A binder for this site on a bacterial DNA-directed DNA polymerase faces a mixed surface, where aromatic and aliphatic side chains lie among charged ones, across both loops and helices. Covering nonpolar groups is generally favorable, but taking water away from polar groups is costly unless they find new partners.

Target sequence: MLKNPLDRHVVVDCETTGLWPRHGHRVIEIGAVAIENRVVVGEFATLIDAGVSIPPEVQAIHGITDEMLEGRPPPEEILPRFYDFIRESILVAHNAAFDIRFLRHEFARLGMGLPHPHVCTLEMSRRRFPRLADYTLETIYLHLFPDPSFLRQNHRALDDARMTAKIWMKMEGG

Starting minibinder, 64 residues: SLKSVIQNTADDLLAIFEDLDDELEAYDKAGAEKYKEEIDTLNAILDVLRPIVSTLFFTLGDMN

Structure prediction before any mutation:
């Protein structure tokens, strides 16, 4: 079977209300960066009102409050739009099992699947740079980019997706 | 560093817990009634442990 001549990769990052999608935690922000031929061709960013409260300890990490979600689209509106954005693509995420499990649960609540293949930048970085102290985005970024000027200042989904996209493109280009 | 070791461990624990959840759900759907007590006990243990793993992750996020 021939490989698609134009591989679309969509780097995705989610903010959630916790760690456990099977135990009531929900996606409340999606950030995504679409890449074709090593060029960013689009971005997707949204907050999602899933109708759940954000525990204070989680708010402390990403800064998203219940008030910020008021009036934002619900999952049944956003997830189909995100699905249209990703098209036929390979999904890219840092620690991809986490984001993919969360997204699969969200789509399953709507009777939809997420069949896209995925690539994990954490695992790529472990293979390529086996001597790093850890494989957080910050550690990998500083290893690849000596100027820290783009290093993110918060834990918002689009900023993390952009950082992951830079890392992924750098590792793909050698 | 200690922060890096804890981060790597927490990532591994999260993956293990999600895999175990998947296995227990599949086993329960298969109707293995003769092991129901054991499955219930394991799920109860996991329910106790999940908040501890969550605390580990959120403590690392606050370590700046």
């Amino acid at each position: 079977m021939l490989k698609n001549p134009l591989d679309r990769h969509v780097v995705v990052d989610c903010e959630t209300t916790g760690l456990w999608p099977r135990h009531g935690h929900r996606v409340i922000e999606i950030g995504a960066v679409a890449i074709e031929n090593r060029v960013v061709v689009g971005e997707f960013a949204t907050l999602i009102d899933a109708g759940v409260s954000i525990p204070p300890e989680v708010q402390a990490i990403h800064g998203i409050t219940d008030e910020m979600l008021e009036g934002r689209p619900p999952p049944e509106e956003i997830l189909p739009r995100f699905y249209d954005f990703i098209r036929e693509s390979i999904l890219v995420a840092h620690n991809a099992a986490f984001d993919i499990r969360f997204l699969r649960h969200e789509f399953a609540r709507l009777g939809m699947g997420l069949p896209h293949p995925h690539v994990c930048t954490l695992e790529m970085s472990r293979r390529r740079f086996p001597r790093l102290a850890d494989y957080t985005l910050e550690t990998i970024y500083l290893h690849l980019f000596p100027d820290p000027s783009f290093l993110r200042q918060n834990h918002r989904a689009l900023d993390d997706a952009r950082m992951t996209a830079k890392i992924w493109m750098k590792m793909e280009g050698g | 560093s200690l922060k890096s070791v804890i981060q790597n461990t927490a990532d591994d624990l999260l993956a293990i817990f999600e895999d175990l959840d998947d296995e227990l759900e599949a086993y329960d759907k298969a109707g293995a009634e003769k092991y129901k007590e054991e499955i219930d006990t394991l799920n109860a243990i996991l329910d106790v442990l999940r908040p501890i793993v969550s605390t580990l992750f959120f403590t690392l996020g606050d370590m700046n």

All structures and binding outcomes here are computed predictions, with nothing measured experimentally. The binder meets the target with two helices. Each design makes one or more replacements in the parent sequence, meaning the best sequence so far.

## Design 1: Asp47Phe

Asp47, in the binder's second helix, only grazes target His23. Is Asp47Phe a good or bad idea for binding?

A bad one: predicted binding drops sharply, and the parent sequence stays. The model cannot place the binder reliably. So light a contact explains little, though a bulky ring may crowd this polar spot.

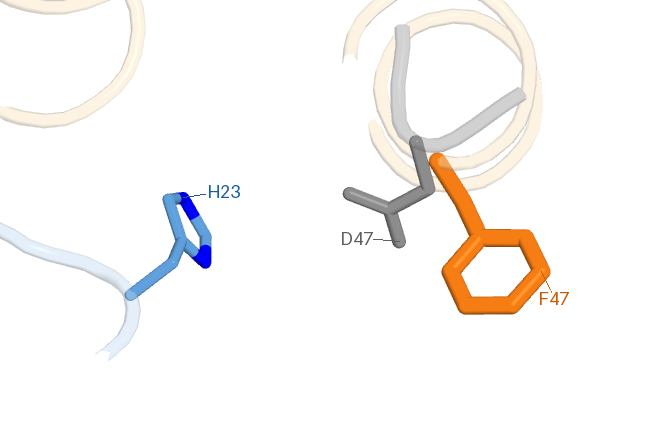
Asp47Phe beside target His23, with the old side chain gray, the new one orange and target residues blue. These views use one predicted model apiece and draw its polar contacts as dashes; a bond that most other predictions lack is treated as absent in the text.

## Design 2: Asn8Lys

Asn8, in the binder's first helix, brushes target Arg126, Ala133, Asp134 and Tyr135. Is Asn8Lys deleterious to binding?

No, it is predicted to be about neutral, and is not carried forward. Lys8 rests against target Arg126, while binder Ser4 loses its Ala133 contact and its hydrogen bond to Asp134. Those losses and the neighboring positive charges may offset the new packing.

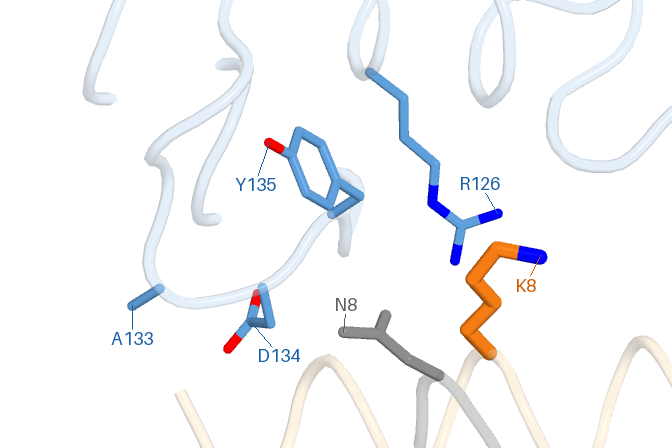
Asn8Lys with target Arg126, Ala133, Asp134 and Tyr135.

## Design 3: Asp21Glu

The binder's first-helix Asp21 lies against target Arg22. Is the Asp21Glu version a better binder than the parent sequence?

Yes, it is predicted to be far better, and becomes the parent sequence. Glu21 forms a salt bridge with target Arg101. The charge is unchanged, so the extra methylene probably helps by bringing the carboxylate within reach of an arginine.

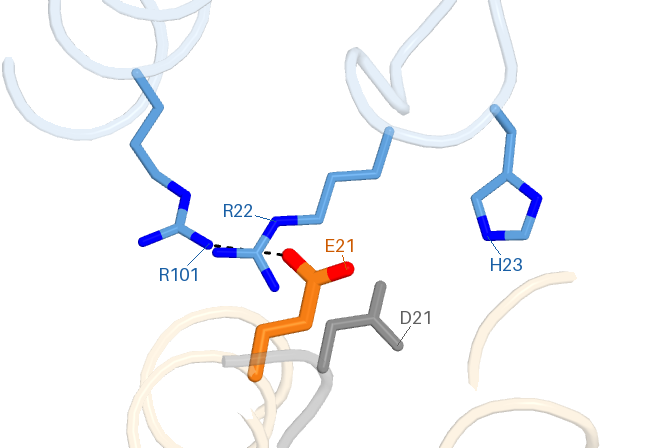
Asp21Glu with target Arg22, His23 and Arg101.

## Design 4: Glu25Lys + Phe58His

On the binder, first-helix Glu25 skims target Arg22, and second-helix Phe58 nestles against target Glu57, Val58 and Ile61. Does Glu25Lys + Phe58His reduce the hold on the target?

Yes, the predicted hold is greatly reduced, and neither replacement is kept. No dependable bound structure emerges. Lysine may repel Arg22, and histidine may cover the nonpolar patch poorly, but their effects cannot be separated.

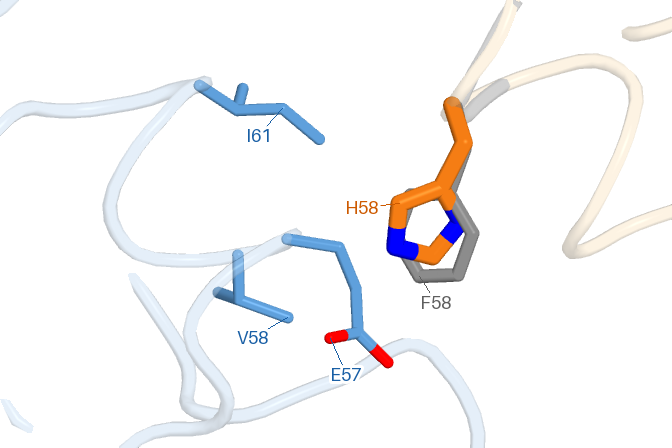
Phe58His with target Glu57, Val58 and Ile61, the variant overlaid on the earlier pose.

## Design 5: Glu25Ile

Here binder Glu25, at the fringe of target Arg22, changes alone. Does Glu25Ile weaken or strengthen the association?

It greatly weakens the modelled association and is discarded. The binder's placement becomes uncertain. The faint original contact does not explain this, but a negative charge near the target's arginines may matter even without close packing.

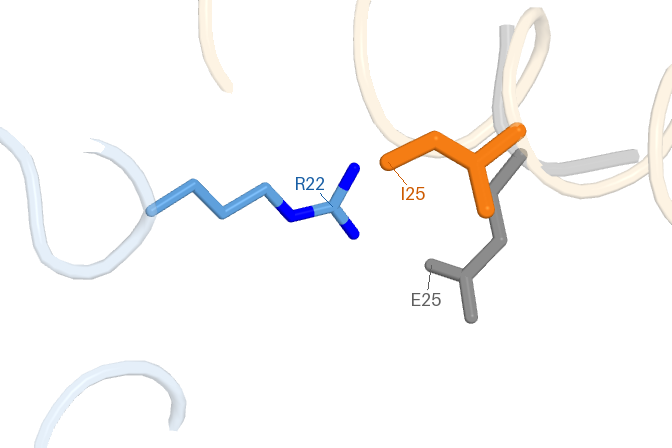
Glu25Ile beside target Arg22, the variant overlaid on the earlier pose.

## Design 6: Ser4Val

Ser4, early in the binder's first helix, touches target Ala133 and hydrogen-bonds to Asp134. Is Ser4Val a good or bad idea for binding?

A bad one: computed binding falls steeply, so serine stays. Val4 touches Asp134 but has no hydroxyl to offer it. Binder Gln7 loses target Asp134 and Thr136, and binder Asn8 trades its hydrogen bond with the Ala133 backbone for one with Arg126. Although binder Glu21 gains contacts with target Arg22 and His23, serine seems important for seating this end of the helix.

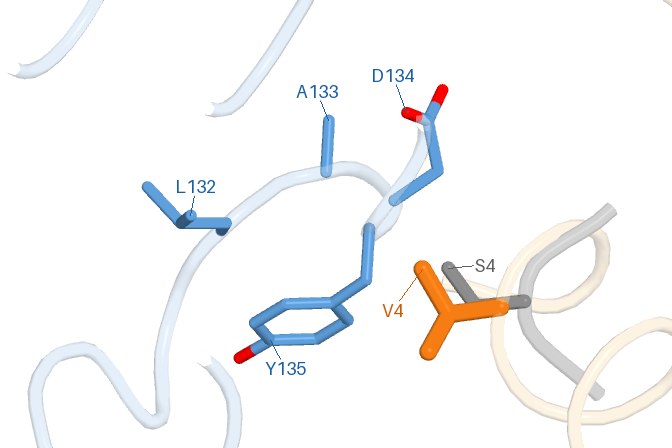
Ser4Val with target Leu132, Ala133, Asp134 and Tyr135, the old binder overlaid on the new pose.

## Design 7: Leu14Asn + Glu21Arg

In the binder's first helix, Leu14 leans on target Trp20 and Glu21 pairs with target Arg101. Is Leu14Asn + Glu21Arg deleterious to binding?

Yes, severely so in the prediction, and the parent sequence stands. No trustworthy arrangement is found. A polar amide beside tryptophan, a positive charge facing arginine, or both could be responsible.

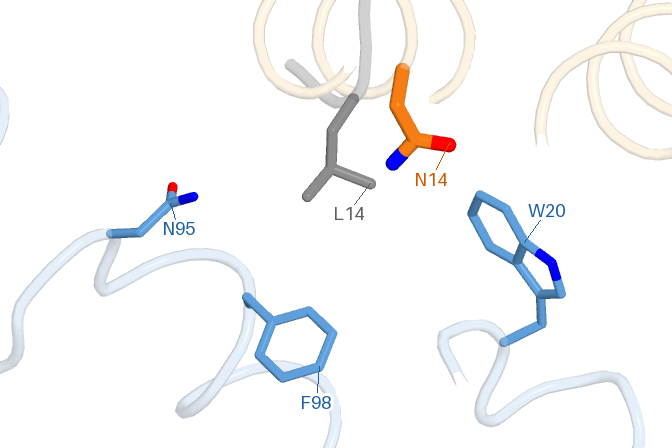
Leu14Asn with target Trp20, Asn95 and Phe98, the variant overlaid on the earlier pose.

## Design 8: Arg50Val

Arg50, in the binder's second helix, lies against target Trp20 and His23 and hydrogen-bonds to the latter. Is the Arg50Val version a better binder than the parent sequence?

No, it is predicted to be far poorer, and is dropped. Its position on the target is unresolved. Valine probably lacks both the reach and the polar tip used here.

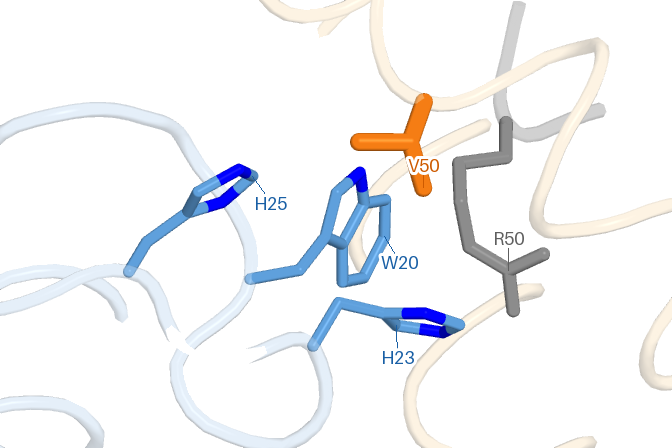
Arg50Val with target Trp20, His23 and His25.

## Design 9: Glu25Phe + Val53Ile

Binder Glu25 lightly meets target Arg22, while Val53, in the second helix, contacts target Trp20. Does Glu25Phe + Val53Ile reduce the binder's hold?

Yes, the computed hold is much looser, and both are set aside. The complex cannot be modelled with confidence. Losing the acid may be enough, as with Glu25Ile, so the effect of Val53Ile remains unknown.

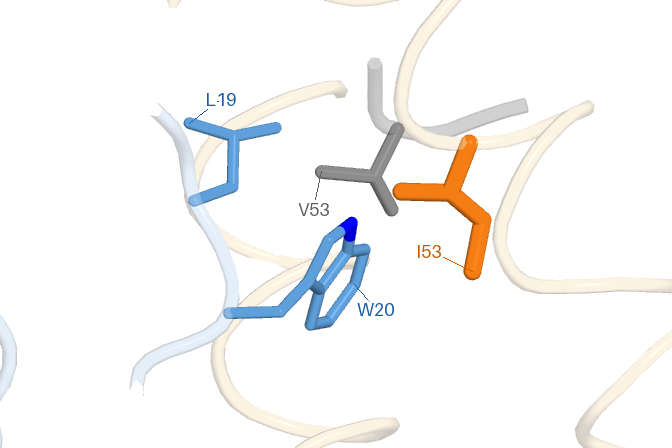
Val53Ile with target Leu19 and Trp20.

## Design 10: Arg50Leu

Binder Arg50 combines packing against target Trp20 and His23 with a hydrogen bond to His23. Does Arg50Leu weaken or strengthen the association?

It weakens the predicted association drastically, so arginine stays. There is no reliable placement to inspect. Leucine is longer than valine yet also fares badly, suggesting that aliphatic bulk alone is insufficient.

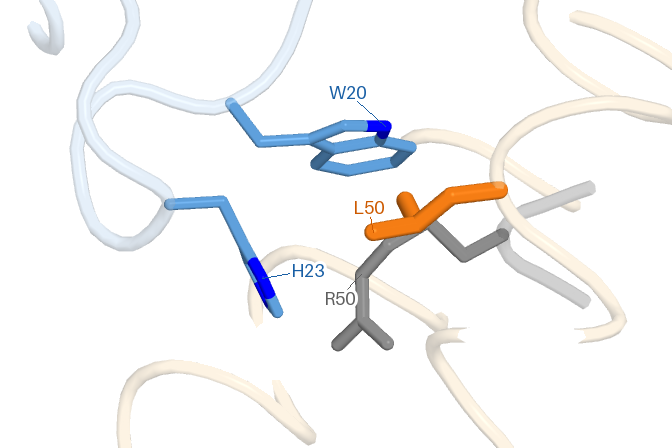
Arg50Leu with target Trp20 and His23.

## Design 11: Gln7Tyr + Asn8Phe

In the binder's first helix, Gln7 touches target Asp134 and Thr136, while Asn8 touches Asp134 and hydrogen-bonds to the Ala133 backbone. Is Gln7Tyr + Asn8Phe a good or bad idea for binding?

A bad one: predicted binding plunges, and the pair is rejected. The bound geometry is uncertain. Large rings may fit this polar loop poorly, though neither can be blamed individually.

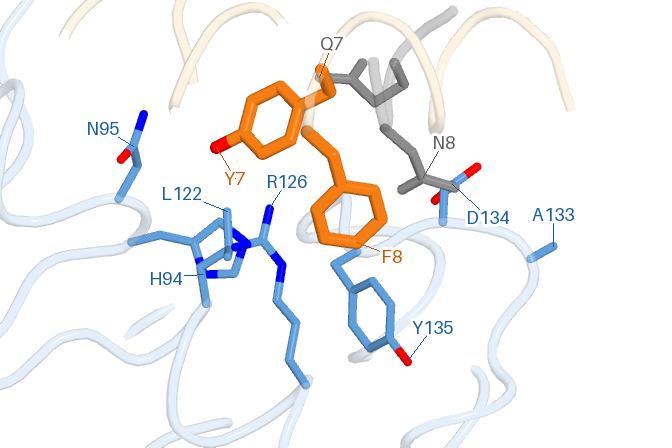
Gln7Tyr + Asn8Phe with target residues including Leu122, Arg126, Ala133 and Asp134.

## Design 12: Phe57Leu

The binder's second-helix Phe57 sits against target Leu19. Is Phe57Leu deleterious to binding?

No, it is computed to be roughly neutral, and the parent sequence is retained. Leu57 still meets Leu19, suggesting that this contact needs no ring. Elsewhere, binder Glu21 switches its salt bridge from Arg101 to target Arg22, which also hydrogen-bonds to binder Asn43 and lies near the like-charged binder Arg50.

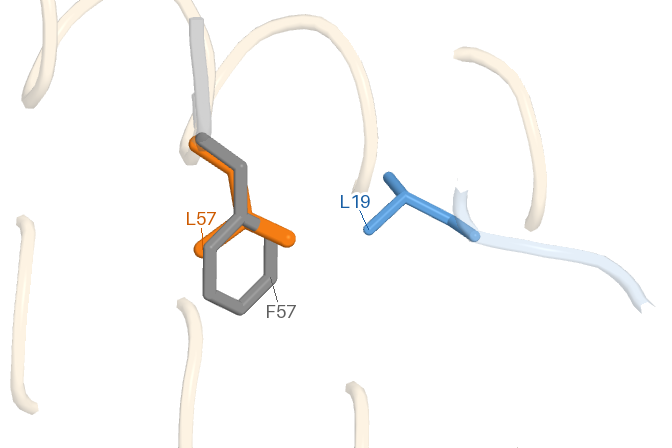
Phe57Leu beside target Leu19.

## Design 13: Glu21Ile

Binder Glu21 forms a salt bridge with target Arg101. Is the Glu21Ile version a better binder than the parent sequence?

No, it is expected to be much poorer, and glutamate remains. The model settles on no convincing complex. Isoleucine cannot pair with arginine, which supports the inference that this position needs a far-reaching negative charge.

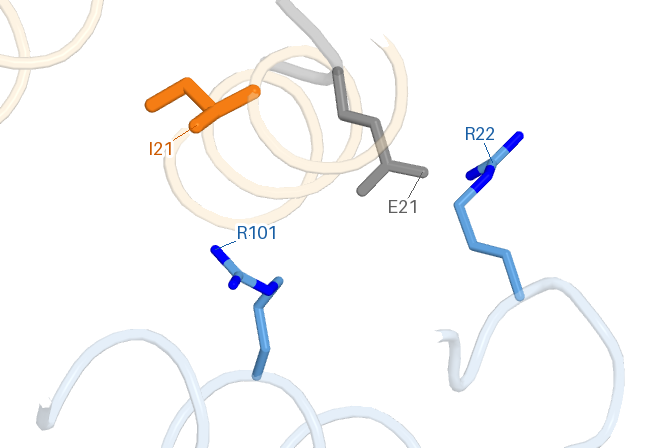
Glu21Ile with target Arg22 and Arg101.

## Design 14: Val53Tyr

The binder's Val53 rests on target Trp20. Does Val53Tyr reduce the hold on the target?

No, the predicted hold becomes firmer, and this is the new parent sequence. Tyr53 spans target Leu19 and Trp20, probably covering the nonpolar loop more fully. Binder Asp11 gains a hydrogen bond to target Asn95, binder Phe57 reaches Ile61, and Glu21 switches from Arg101 to Arg22. Binder Leu14 and Ser54 lose their Trp20 contacts, so the gain may reflect a wider adjustment.

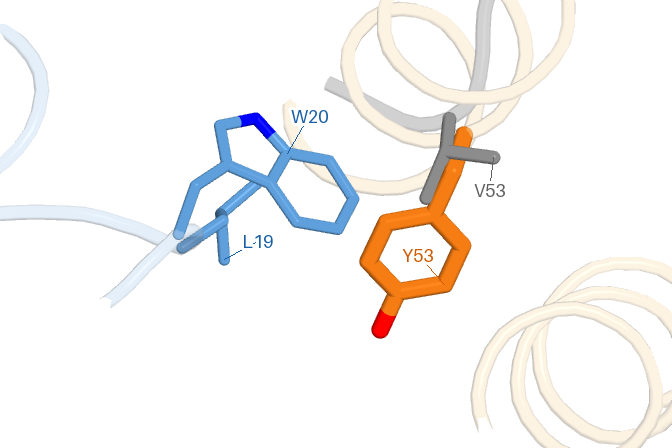
Val53Tyr with target Leu19 and Trp20.

## Design 15: Glu25Asp

In this parent sequence, binder Glu25 forms a salt bridge with target Arg101. Does Glu25Asp weaken or strengthen the association?

Neither, according to the prediction, so glutamate stays. Asp25 pairs with both Arg22 and Arg101 of the target. Set beside Glu25Ile, this suggests that charge matters more than length here.

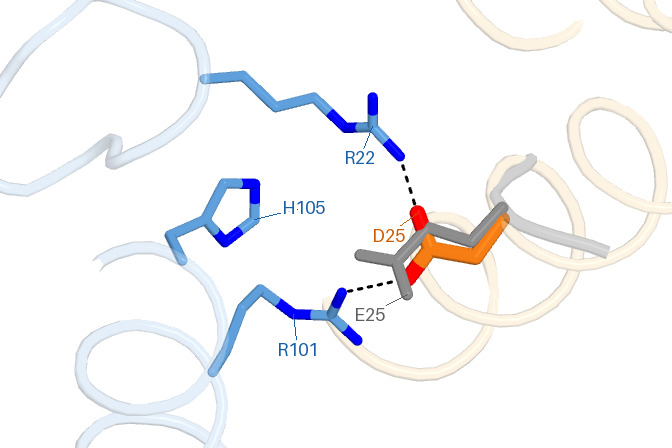
Glu25Asp with target Arg22, Arg101 and His105.

## Design 16: Arg50Tyr

Binder Arg50 still contacts target Trp20 and hydrogen-bonds to His23, and sits near the positive charge of target Arg22. Is Arg50Tyr a good or bad idea for binding?

A bad one: modelled binding drops, and arginine is kept. Tyr50 preserves the Trp20 and His23 packing but hydrogen-bonds to Arg22 instead, while target Arg101 exchanges binder Glu25 for Glu21. Length and a polar tip may explain why the loss is milder than with valine or leucine, although the parent sequence differs.

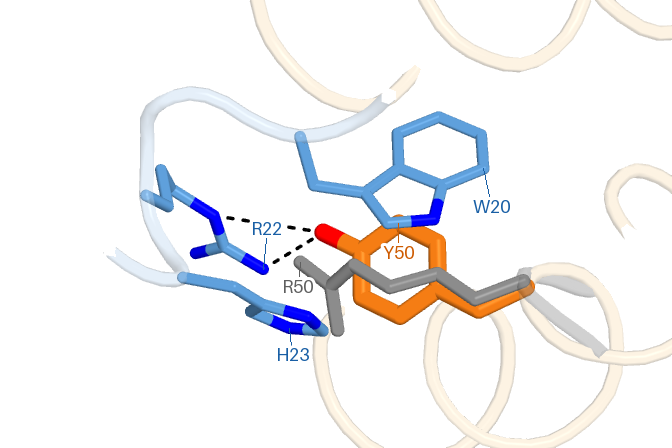
Arg50Tyr with target Trp20, Arg22 and His23.

## Design 17: Phe17Val + Glu18Leu

In the binder's first helix, Phe17 touches target Trp20. Glu18 lies against target Ala97 and Arg101, making a salt bridge and a backbone hydrogen bond with the arginine. Is Phe17Val + Glu18Leu deleterious to binding?

No, it is predicted to be advantageous, and both replacements are kept. Val17 still touches Trp20, Leu18 settles against target Ala97 and Phe98, and binder Leu14 regains Trp20. Nonpolar packing may outweigh the lost salt bridge because other acids still serve Arg101, but neither replacement can take sole credit.

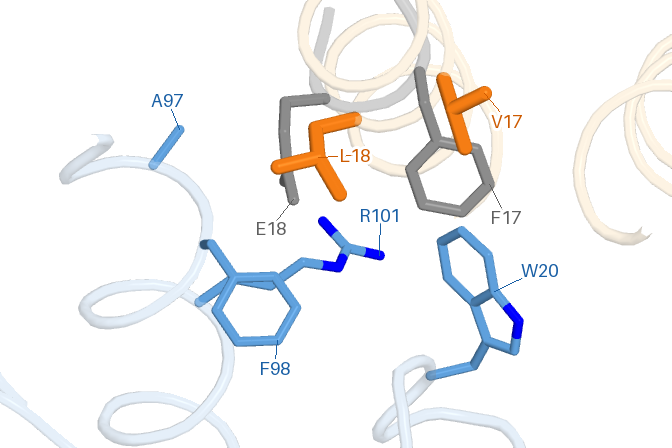
Phe17Val + Glu18Leu with target Trp20, Ala97, Phe98 and Arg101.

## What the target wants

The best overall is design 17, which carries Phe17Val + Glu18Leu + Asp21Glu + Val53Tyr. It is predicted to bind far better than the start, with a confidently modelled interface.

Final sequence: SLKSVIQNTADDLLAIVLDLEDELEAYDKAGAEKYKEEIDTLNAILDVLRPIYSTLFFTLGDMN

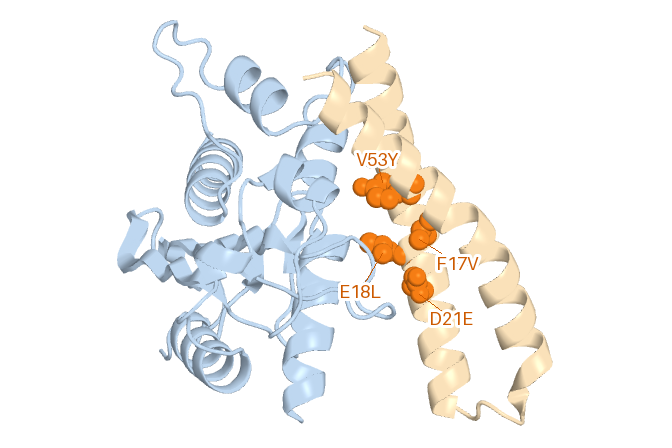
The whole final complex, with the target pale blue, the binder pale orange and side chains that differ from the start as orange spheres.

The predictions favor acids facing target Arg22 and Arg101: glutamate at binder position 21 and either acid at 25, with Asp22 alongside. They also favor nonpolar cover for target Leu19, Trp20, Ala97 and Phe98, supplied by binder Leu14, Tyr53 and the jointly tested Val17 and Leu18. Binder position 57 accepts phenylalanine or leucine in the background tested, while binder Phe58 covers target Val58 and Ile61.

At binder position 50, arginine is the best residue tried, probably because it combines packing with a hydrogen bond to target His23. Along the target loop around Asp134, the predictions favor the binder's polar Ser4, Gln7 and Asn8, although lysine is tolerated at 8. They argue against removing the negative charge at 21 or 25, placing aliphatic residues at 4 or 50, and introducing bulky rings at 47 or at 7 and 8 together.